# Substitutions in an antibody Fv against mouse acyl-coenzyme A thioesterase 11

Target, the HotDog ACOT-type domain of mouse acyl-coenzyme A thioesterase 11 (residues unprefixed): NPTEVQMSQLVLPCHTNHRGELSIGQLLKWIDTTACLSAERHAGCPCVTASMDDIYFDHTISVGQVVNIKAKVNRAFNSSMEVGIQVVSEDLCSEKQWSVCKALATFVAHREL

Starting Fv (heavy chain H: and light chain L:, each numbered sequentially): VH: QVQLVQSGAEVKKPGASVKVSCKASGYTSTNYYMHWVRQAPGQGLEWMGYIDFNNGDTKYAQNFQDRVTMTRDTSISTAYMELSRLRSDDTAVYYCARGKGPGLLNYVMGYWGQGTTVTVSS VL: DIVMSQSPSSLSASVGDRVTITCKSSQSLYDSDDQLNLLAWYQQKPGKSPKLLIYWASYRFSGVPDRFSGSGSGTDFTLTISSLQPEDFATYYCQQSYNGFTFGQGTKLEIK

Predicted structure:
Amino acid sequence: NPTEVQMSQLVLPCHTNHRGELSIGQLLKWIDTTACLSAERHAGCPCVTASMDDIYFDHTISVGQVVNIKAKVNRAFNSSMEVGIQVVSEDLCSEKQWSVCKALATFVAHREL
Amino acid sequence: QVQLVQSGAEVKKPGASVKVSCKASGYTSTNYYMHWVRQAPGQGLEWMGYIDFNNGDTKYAQNFQDRVTMTRDTSISTAYMELSRLRSDDTAVYYCARGKGPGLLNYVMGYWGQGTTVTVSS
Amino acid sequence: DIVMSQSPSSLSASVGDRVTITCKSSQSLYDSDDQLNLLAWYQQKPGKSPKLLIYWASYRFSGVPDRFSGSGSGTDFTLTISSLQPEDFATYYCQQSYNGFTFGQGTKLEIK
Repeated sequence: NPTEVQMSQLVLPCHTNHRGELSIGQLLKWIDTTACLSAERHAGCPCVTASMDDIYFDHTISVGQVVNIKAKVNRAFNSSMEVGIQVVSEDLCSEKQWSVCKALATFVAHREL
Repeated sequence: QVQLVQSGAEVKKPGASVKVSCKASGYTSTNYYMHWVRQAPGQGLEWMGYIDFNNGDTKYAQNFQDRVTMTRDTSISTAYMELSRLRSDDTAVYYCARGKGPGLLNYVMGYWGQGTTVTVSS
Repeated sequence: DIVMSQSPSSLSASVGDRVTITCKSSQSLYDSDDQLNLLAWYQQKPGKSPKLLIYWASYRFSGVPDRFSGSGSGTDFTLTISSLQPEDFATYYCQQSYNGFTFGQGTKLEIK
């Protein structure tokens, strides 16, 4: 899929809340960035986030784990796009992976002001 | 699919107590908060408290702290809210509402019961 | 205690109109620990339970039509309905979860 984008991020202490878990806002910023890149590959121009739906996190993510985010355009309309998102966390020491969330986002192409 | 079914309407006299039940079904886990919210006739929504369904810990709104007790029975997926020393201004619809998911999602009331009307009159 | 103020208290509008409802909190709802604004919007029709529309200021709940959107940060928040449908005439509540749980007084949206 030519719109597919993957991004991997190592979770560092600066990314975490007071419990040592990846803060939800930081994760959502990474998700938004990855999804926006997917939308921009489709549209060929800058895009803005219109909405992000179906956010549900099954697992917390800790310092030292790697977050893998995959995004692709599922459907496109005249100036908007639905982007599908998968988030998987990975523990490099144990080599275990588990799905953290699946989400949908809507982006709008911003060709001119 | 998460469904919350509450017990039926109640008519009570001032000074009595009422206990409303809320049974959860569908996609069940014990790792969620159950909130209770009431609405007096013609009024807005008022949060009363929550119970952590997993461990039984509670947090009550200050206005209800000395009159409300929230409990749950994990074996039948049911939460309870008991309000004592009822007054006429406790006449309201009482809702249970479940958190959307774990962590901060427990503060987001994603699923609501149908409501239980409690009427307090002399 | 965090006070939530909605504006307007009531509003008349026609099908197809764009409607904006505002919510102000007496203190910031931004949680620096998780980097989220802890503000939700609910819709309630007469005789029915509230329904969640928006959480964390701008995240749409599953099944909510895309004409509903939320925006804002800190103390000032907005719910926008881009093109009113007949089923959107209801009362709308904002709700903070930053410290305790407090609802706004509600905004009644009526058909004109």

All structures and binding outcomes described here came from computation, not from experiment.

Design 1. Substituting L:Asp33 to Thr and L:Asp34 to Asn in CDR-L1 gave a large predicted loss against the starting Fv. L:Asp33 had hydrogen-bonded to His18, and L:Asp34 to Asn17 and the backbones of Ile24 and Gly25. The variant could not be placed reliably on the target, so its contacts were unknown, and the starting Fv remained the running best.

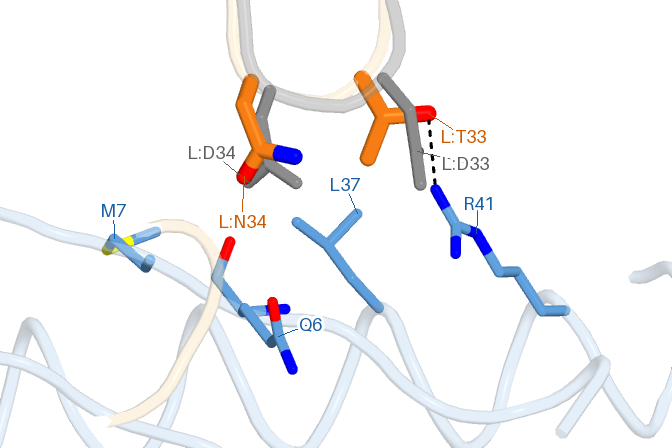
L:Asp33 to Thr and L:Asp34 to Asn, with the earlier binder overlaid on the new pose, old side chains in gray, new ones in orange, and target Gln6, Met7, Leu37 and Arg41 in blue. Here and below, any dashes link polar atoms that lie close in one sampled model; the description keeps to bonds found in a majority of the models.

Design 2. With L:Asp34 to Leu and L:Arg60 to His, the Fv scored far below the running best, and its binding mode was uncertain. Leucine could not form the side-chain hydrogen bonds of an aspartate. In CDR-L2, L:Arg60 had bonded to Ser51 and formed a salt bridge with Asp53, which a shorter, mostly neutral histidine was unlikely to reproduce.

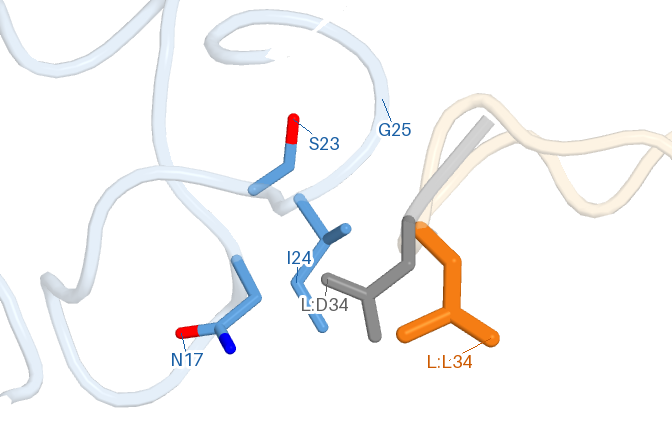
L:Asp34 to Leu, with target Asn17, Ser23, Ile24 and Gly25.

Design 3. The pair L:Gln35 to His and L:Ser62 to His ranked worse. L:Gln35 had hydrogen-bonded to Ser23 and Lys29, whereas L:Ser62 had only grazed Asp54. The glutamine therefore had more to lose, but no dependable model of the new complex was available to show which substitution was responsible.

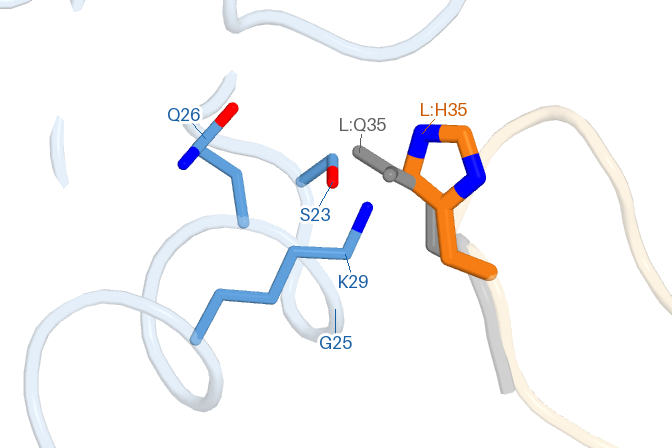
L:Gln35 to His, with target Ser23, Gly25, Gln26 and Lys29.

Design 4. Together, H:Pro102 to Tyr and L:Asp33 to Tyr were predicted to be neutral. The CDR-H3 proline had scarcely reached Phe57, while its replacement lay against Asp58, His59 and Thr60 and bonded to the Asp58 backbone. L:Tyr33 stayed against Asn17 and His18 but lost both hydrogen bonds to His18. Gains and losses may have cancelled, and neither substitution was kept.

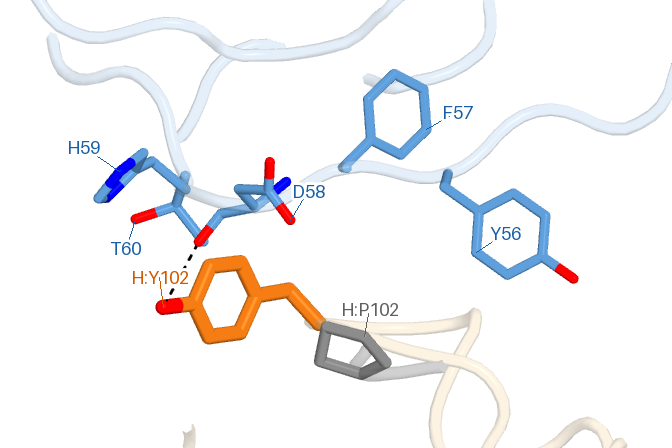
H:Pro102 to Tyr, with the target segment from Tyr56 to Thr60.

Design 5. Substituting L:Asp34 to Glu and L:Gln35 to Glu produced a predicted gain. The longer L:Glu34 preserved the bonds to Asn17, Ile24 and Gly25 and added a salt bridge with Arg19. L:Glu35 exchanged hydrogen bonds to Ser23 and Lys29 for a salt bridge with Lys29. Pairing with these basic residues plausibly helped, although the two effects were not separated. This design became the running best.

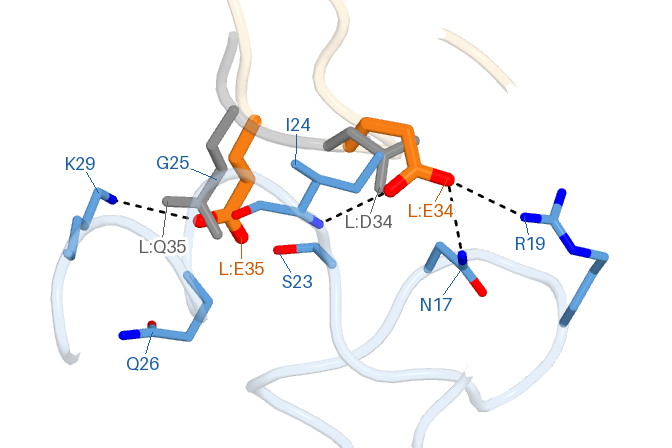
L:Asp34 to Glu and L:Gln35 to Glu, with target Asn17, Arg19, Ser23, Ile24 and Lys29.

Design 6. The Fv carrying L:Glu35 to Ser and L:Arg60 to Tyr scored about level with the running best and was not retained. L:Ser35 still touched Gly25 but lacked the Lys29 salt bridge, and the bridge from L:Glu34 to Arg19 also disappeared. L:Tyr60 replaced a hydrogen bond to Ser51 with packing and made a backbone-to-backbone bond with Asp54, which may have compensated.

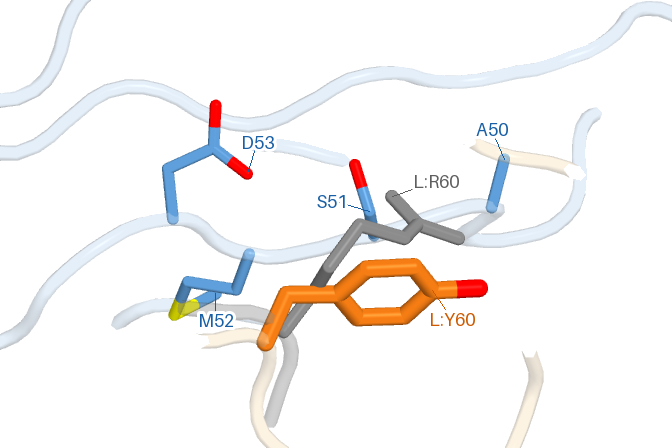
L:Arg60 to Tyr, with target Ala50, Ser51, Met52 and Asp53.

Design 7. Combining H:Lys100 to Phe with L:Glu34 to His was predicted to be strongly deleterious. H:Lys100, in CDR-H3, had hydrogen-bonded to the Ile55 backbone, and L:Glu34 had engaged Asn17, Arg19, Ile24 and Gly25. No trustworthy pose emerged, but two rings were probably poor replacements for flexible, charged side chains at these polar contacts.

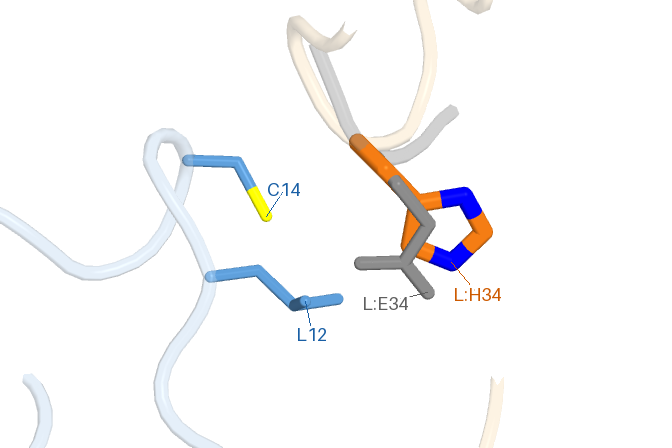
L:Glu34 to His, with the earlier binder overlaid on the new pose beside target Leu12 and Cys14.

Design 8. The substitutions H:Leu104 to Phe and L:Tyr55 to Trp ranked far worse. H:Leu104 had rested on Ile24, and the framework residue L:Tyr55 made only marginal contact with Ile55 in the running best. Both replacements were bulkier and may have crowded the interface, though the complex was modelled with too little confidence to confirm this.

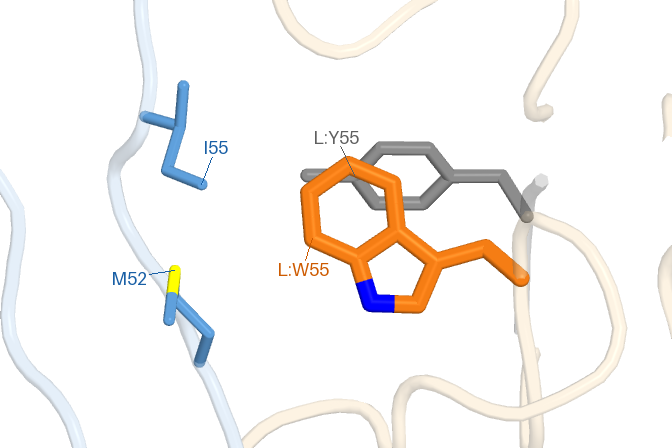
L:Tyr55 to Trp, with target Met52 and Ile55.

Design 9. With H:Pro102 to Lys and H:Gly103 to Tyr, the Fv was expected to be a stronger binder. The glycine had made no consistent contact, whereas H:Tyr103 packed against His59 and Thr60. H:Lys102 only brushed Phe57 and Asp58, giving up the proline's packing against Tyr56 in the running best. Tyr56 instead gained contacts from H:Lys100 and H:Tyr111, and L:Phe61 met Asp54. The added aromatic surface was a plausible but unisolated cause, and both substitutions were carried forward.

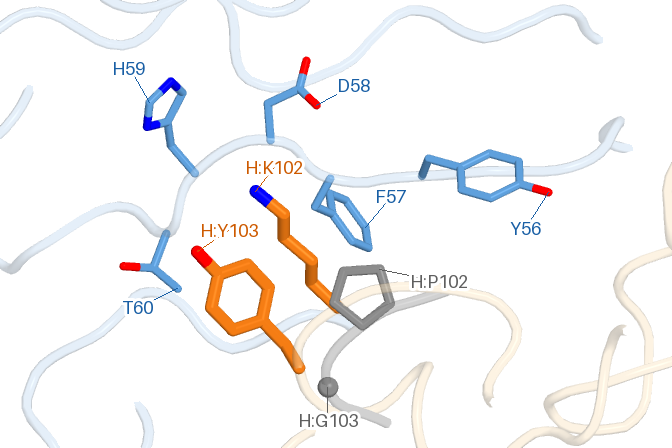
H:Pro102 to Lys and H:Gly103 to Tyr, with the target segment from Tyr56 to Thr60.

Design 10. The reversion L:Glu35 to Gln, made with L:Asn99 to Arg in CDR-L3, scored above the running best and replaced it. L:Gln35 held Lys29 by a hydrogen bond instead of a salt bridge and packed against Ser23, Gly25 and Gln26, while L:Asp33 gained a backbone bond to Ser23. Neither residue at L:99 contacted the target consistently. A closer fit of the glutamine may have helped, but an indirect effect of the arginine could not be excluded.

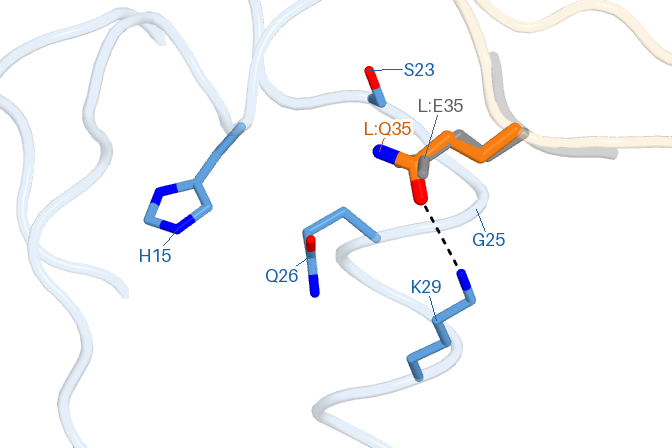
L:Glu35 to Gln, with target His15, Ser23, Gly25, Gln26 and Lys29.

Design 11. Substituting L:Asp33 to Tyr and L:Ser62 to Tyr gave a slight predicted loss. As in design 4, L:Tyr33 kept its packing but lost both hydrogen bonds to His18. L:Tyr62 stayed against Asp54 and added a backbone bond to it, while L:Gln35 no longer packed against Ser23. The new bond apparently did not quite offset these losses.

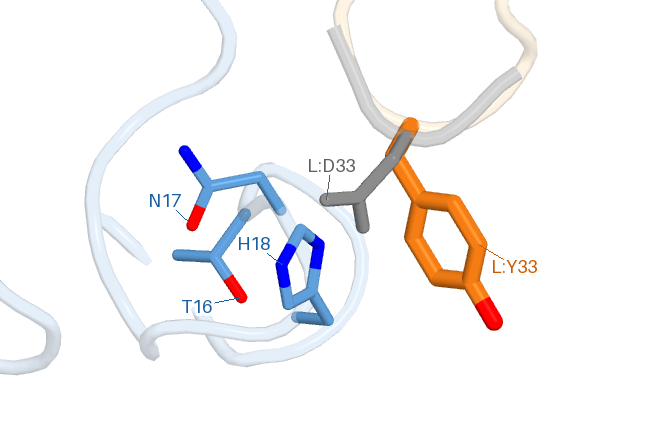
L:Asp33 to Tyr, with target Thr16, Asn17 and His18.

Design 12. The conservative pair H:Lys102 to Arg and L:Asp33 to Asn ranked about the same as the running best and was not adopted. H:Arg102 turned a marginal contact into a hydrogen bond with the Asp58 backbone. L:Asn33 lost the bond to the His18 backbone but kept the aspartate's other contacts, suggesting that a negative charge was not essential there.

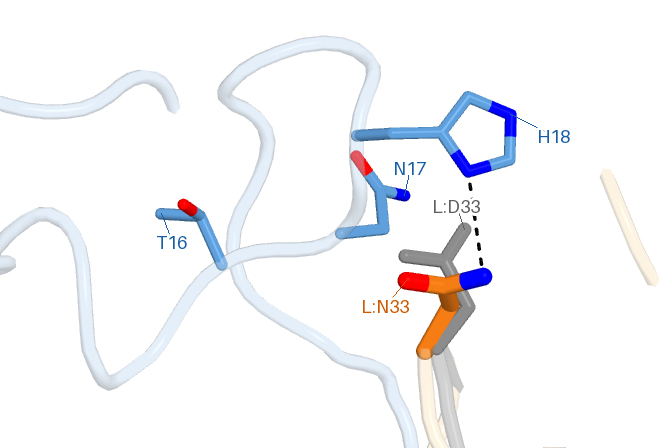
L:Asp33 to Asn, with target Thr16, Asn17 and His18.

Design 13. With L:Glu34 to Asp and L:Gln35 to Glu, the Fv was expected to be a weaker binder. L:Asp34 kept the bonds to Asn17, Ile24 and Gly25, but its packing shifted from Asn17 to Ile24. L:Glu35 bonded to Ser23 and regained the Lys29 salt bridge, while losing packing against Ser23 and Gln26. These exchanges did not clearly explain the loss, although they showed that an extra salt bridge did not guarantee a better rank.

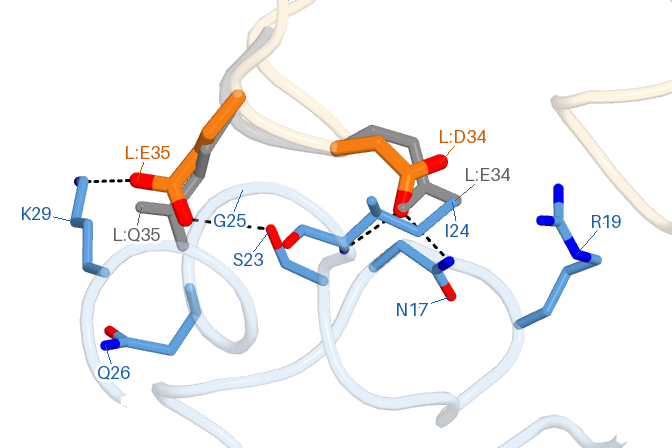
L:Glu34 to Asp and L:Gln35 to Glu, with target Asn17, Ser23, Ile24, Gln26 and Lys29.

Design 14. Substituting H:Lys100 to Gly and H:Leu105 to Gly caused a large predicted loss. In the running best, H:Lys100 formed a salt bridge with Asp54, bonded to the Ile55 backbone and lay against Tyr56, while H:Leu105 rested on Phe57. Neither glycine maintained contact, and H:Leu104 and H:Tyr111 also lost their hold on Ile24 and Tyr56, respectively. Greater loop flexibility may have added to the cost of the missing side chains.

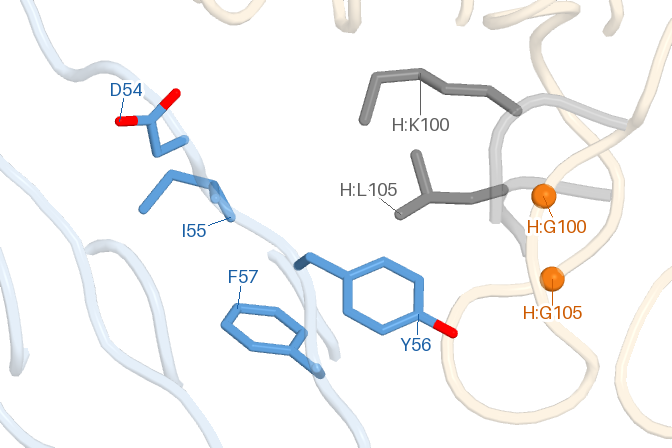
H:Lys100 to Gly and H:Leu105 to Gly, with target Asp54, Ile55, Tyr56 and Phe57.

Design 15. The combination of H:Lys100 to Tyr and L:Gln35 to Glu scored below the running best. H:Tyr100 still packed against Tyr56 but bonded to neither Asp54 nor Ile55, and H:Tyr111 lost its bond to Tyr56. L:Glu35 again traded packing for polar contacts with Ser23 and Lys29. Loss of the lysine's charged tip was a likely contributor, but the glutamate could have shared responsibility.

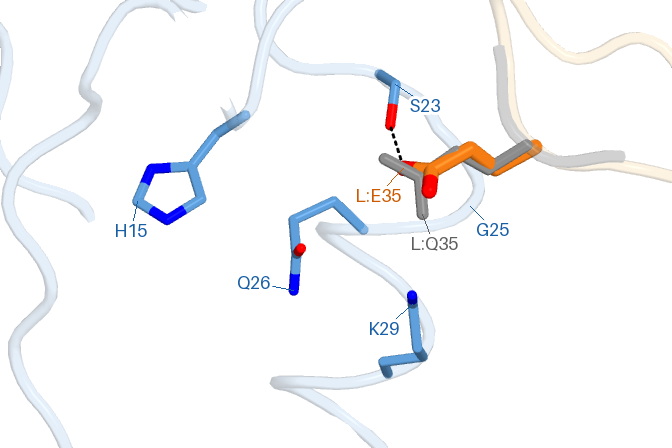
L:Gln35 to Glu, with target His15, Ser23, Gly25, Gln26 and Lys29.

Design 16. Pairing H:Lys100 to Tyr with H:Tyr103 to Gly was predicted to be strongly deleterious. H:Tyr100 again kept only the Tyr56 contact, and the glycine left His59 and Thr60 without their aromatic partner. The larger loss than in design 15 supported a role for H:Tyr103, although the two designs also differed at L:35.

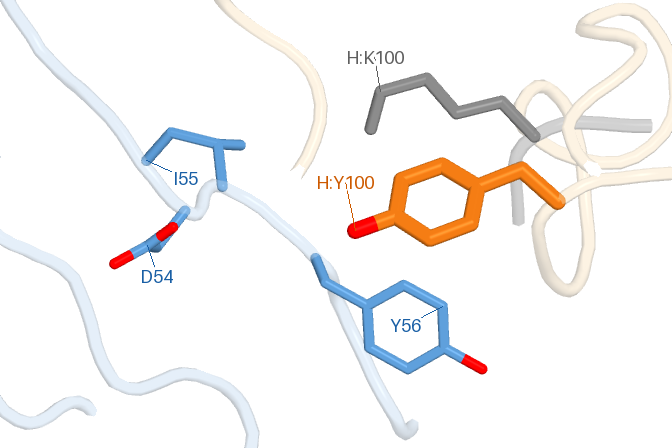
H:Lys100 to Tyr, with target Asp54, Ile55 and Tyr56.

Design 17. The Fv with L:Asp33 to His and L:Ser62 to Asn ranked worse. L:His33 retained most of the aspartate's contacts, except the bond to the His18 backbone, and L:Asn62 added a backbone bond to Asp54. Packing was lost between L:Gln35 and Ser23 and between L:Phe61 and Asp54. Because design 12 had lost the same His18 bond without an overall penalty, the contacts offered only a partial explanation.

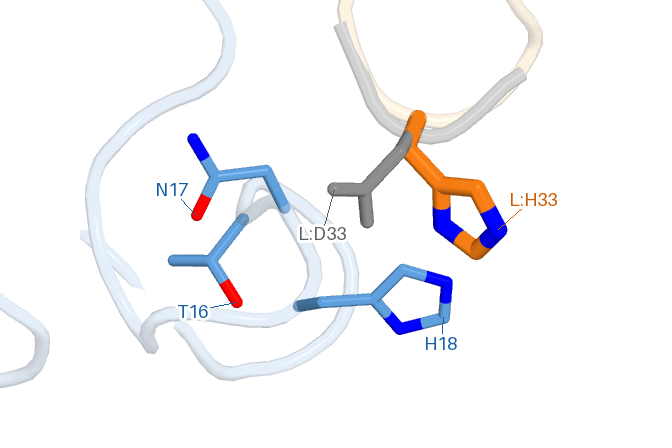
L:Asp33 to His, with target Thr16, Asn17 and His18.

Design 10 was the best overall, ranking far better than the starting Fv, with a confidently predicted interface. It carried H:Pro102 to Lys, H:Gly103 to Tyr, L:Asp34 to Glu and L:Asn99 to Arg, with L:Gln35 restored.

Final Fv: VH: QVQLVQSGAEVKKPGASVKVSCKASGYTSTNYYMHWVRQAPGQGLEWMGYIDFNNGDTKYAQNFQDRVTMTRDTSISTAYMELSRLRSDDTAVYYCARGKGKYLLNYVMGYWGQGTTVTVSS VL: DIVMSQSPSSLSASVGDRVTITCKSSQSLYDSDEQLNLLAWYQQKPGKSPKLLIYWASYRFSGVPDRFSGSGSGTDFTLTISSLQPEDFATYYCQQSYRGFTFGQGTKLEIK

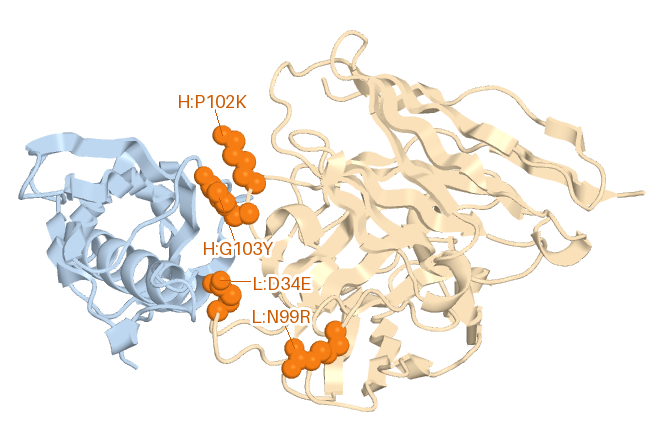
The final complex, with the target in pale blue, the binder in pale orange and side chains differing from the start as orange spheres.

In CDR-L1, the predictions favored polar side chains facing Asn17, His18 and the stretch from Ser23 to Lys29. These were aspartate or possibly asparagine at L:33, glutamate at L:34 and glutamine at L:35. In CDR-H3, they favored a long, positive side chain at H:100 to span Asp54, Ile55 and Tyr56, and a tyrosine at H:103 against His59 and Thr60. H:Leu104, H:Leu105, L:Leu36, L:Trp56 and L:Tyr59 covered the hydrophobic residues Ile24, Leu28, Ile55 and Phe57, while L:Tyr55 and H:Tyr111 supplied hydrogen bonds, although several of these positions were never varied. The predictions disfavored designs that removed the acid at L:34, replaced H:Lys100, cut contacting CDR-H3 residues back to glycine, or enlarged H:Leu104 and L:Tyr55 together. Since substitutions always came in pairs, each single-position preference remained an inference.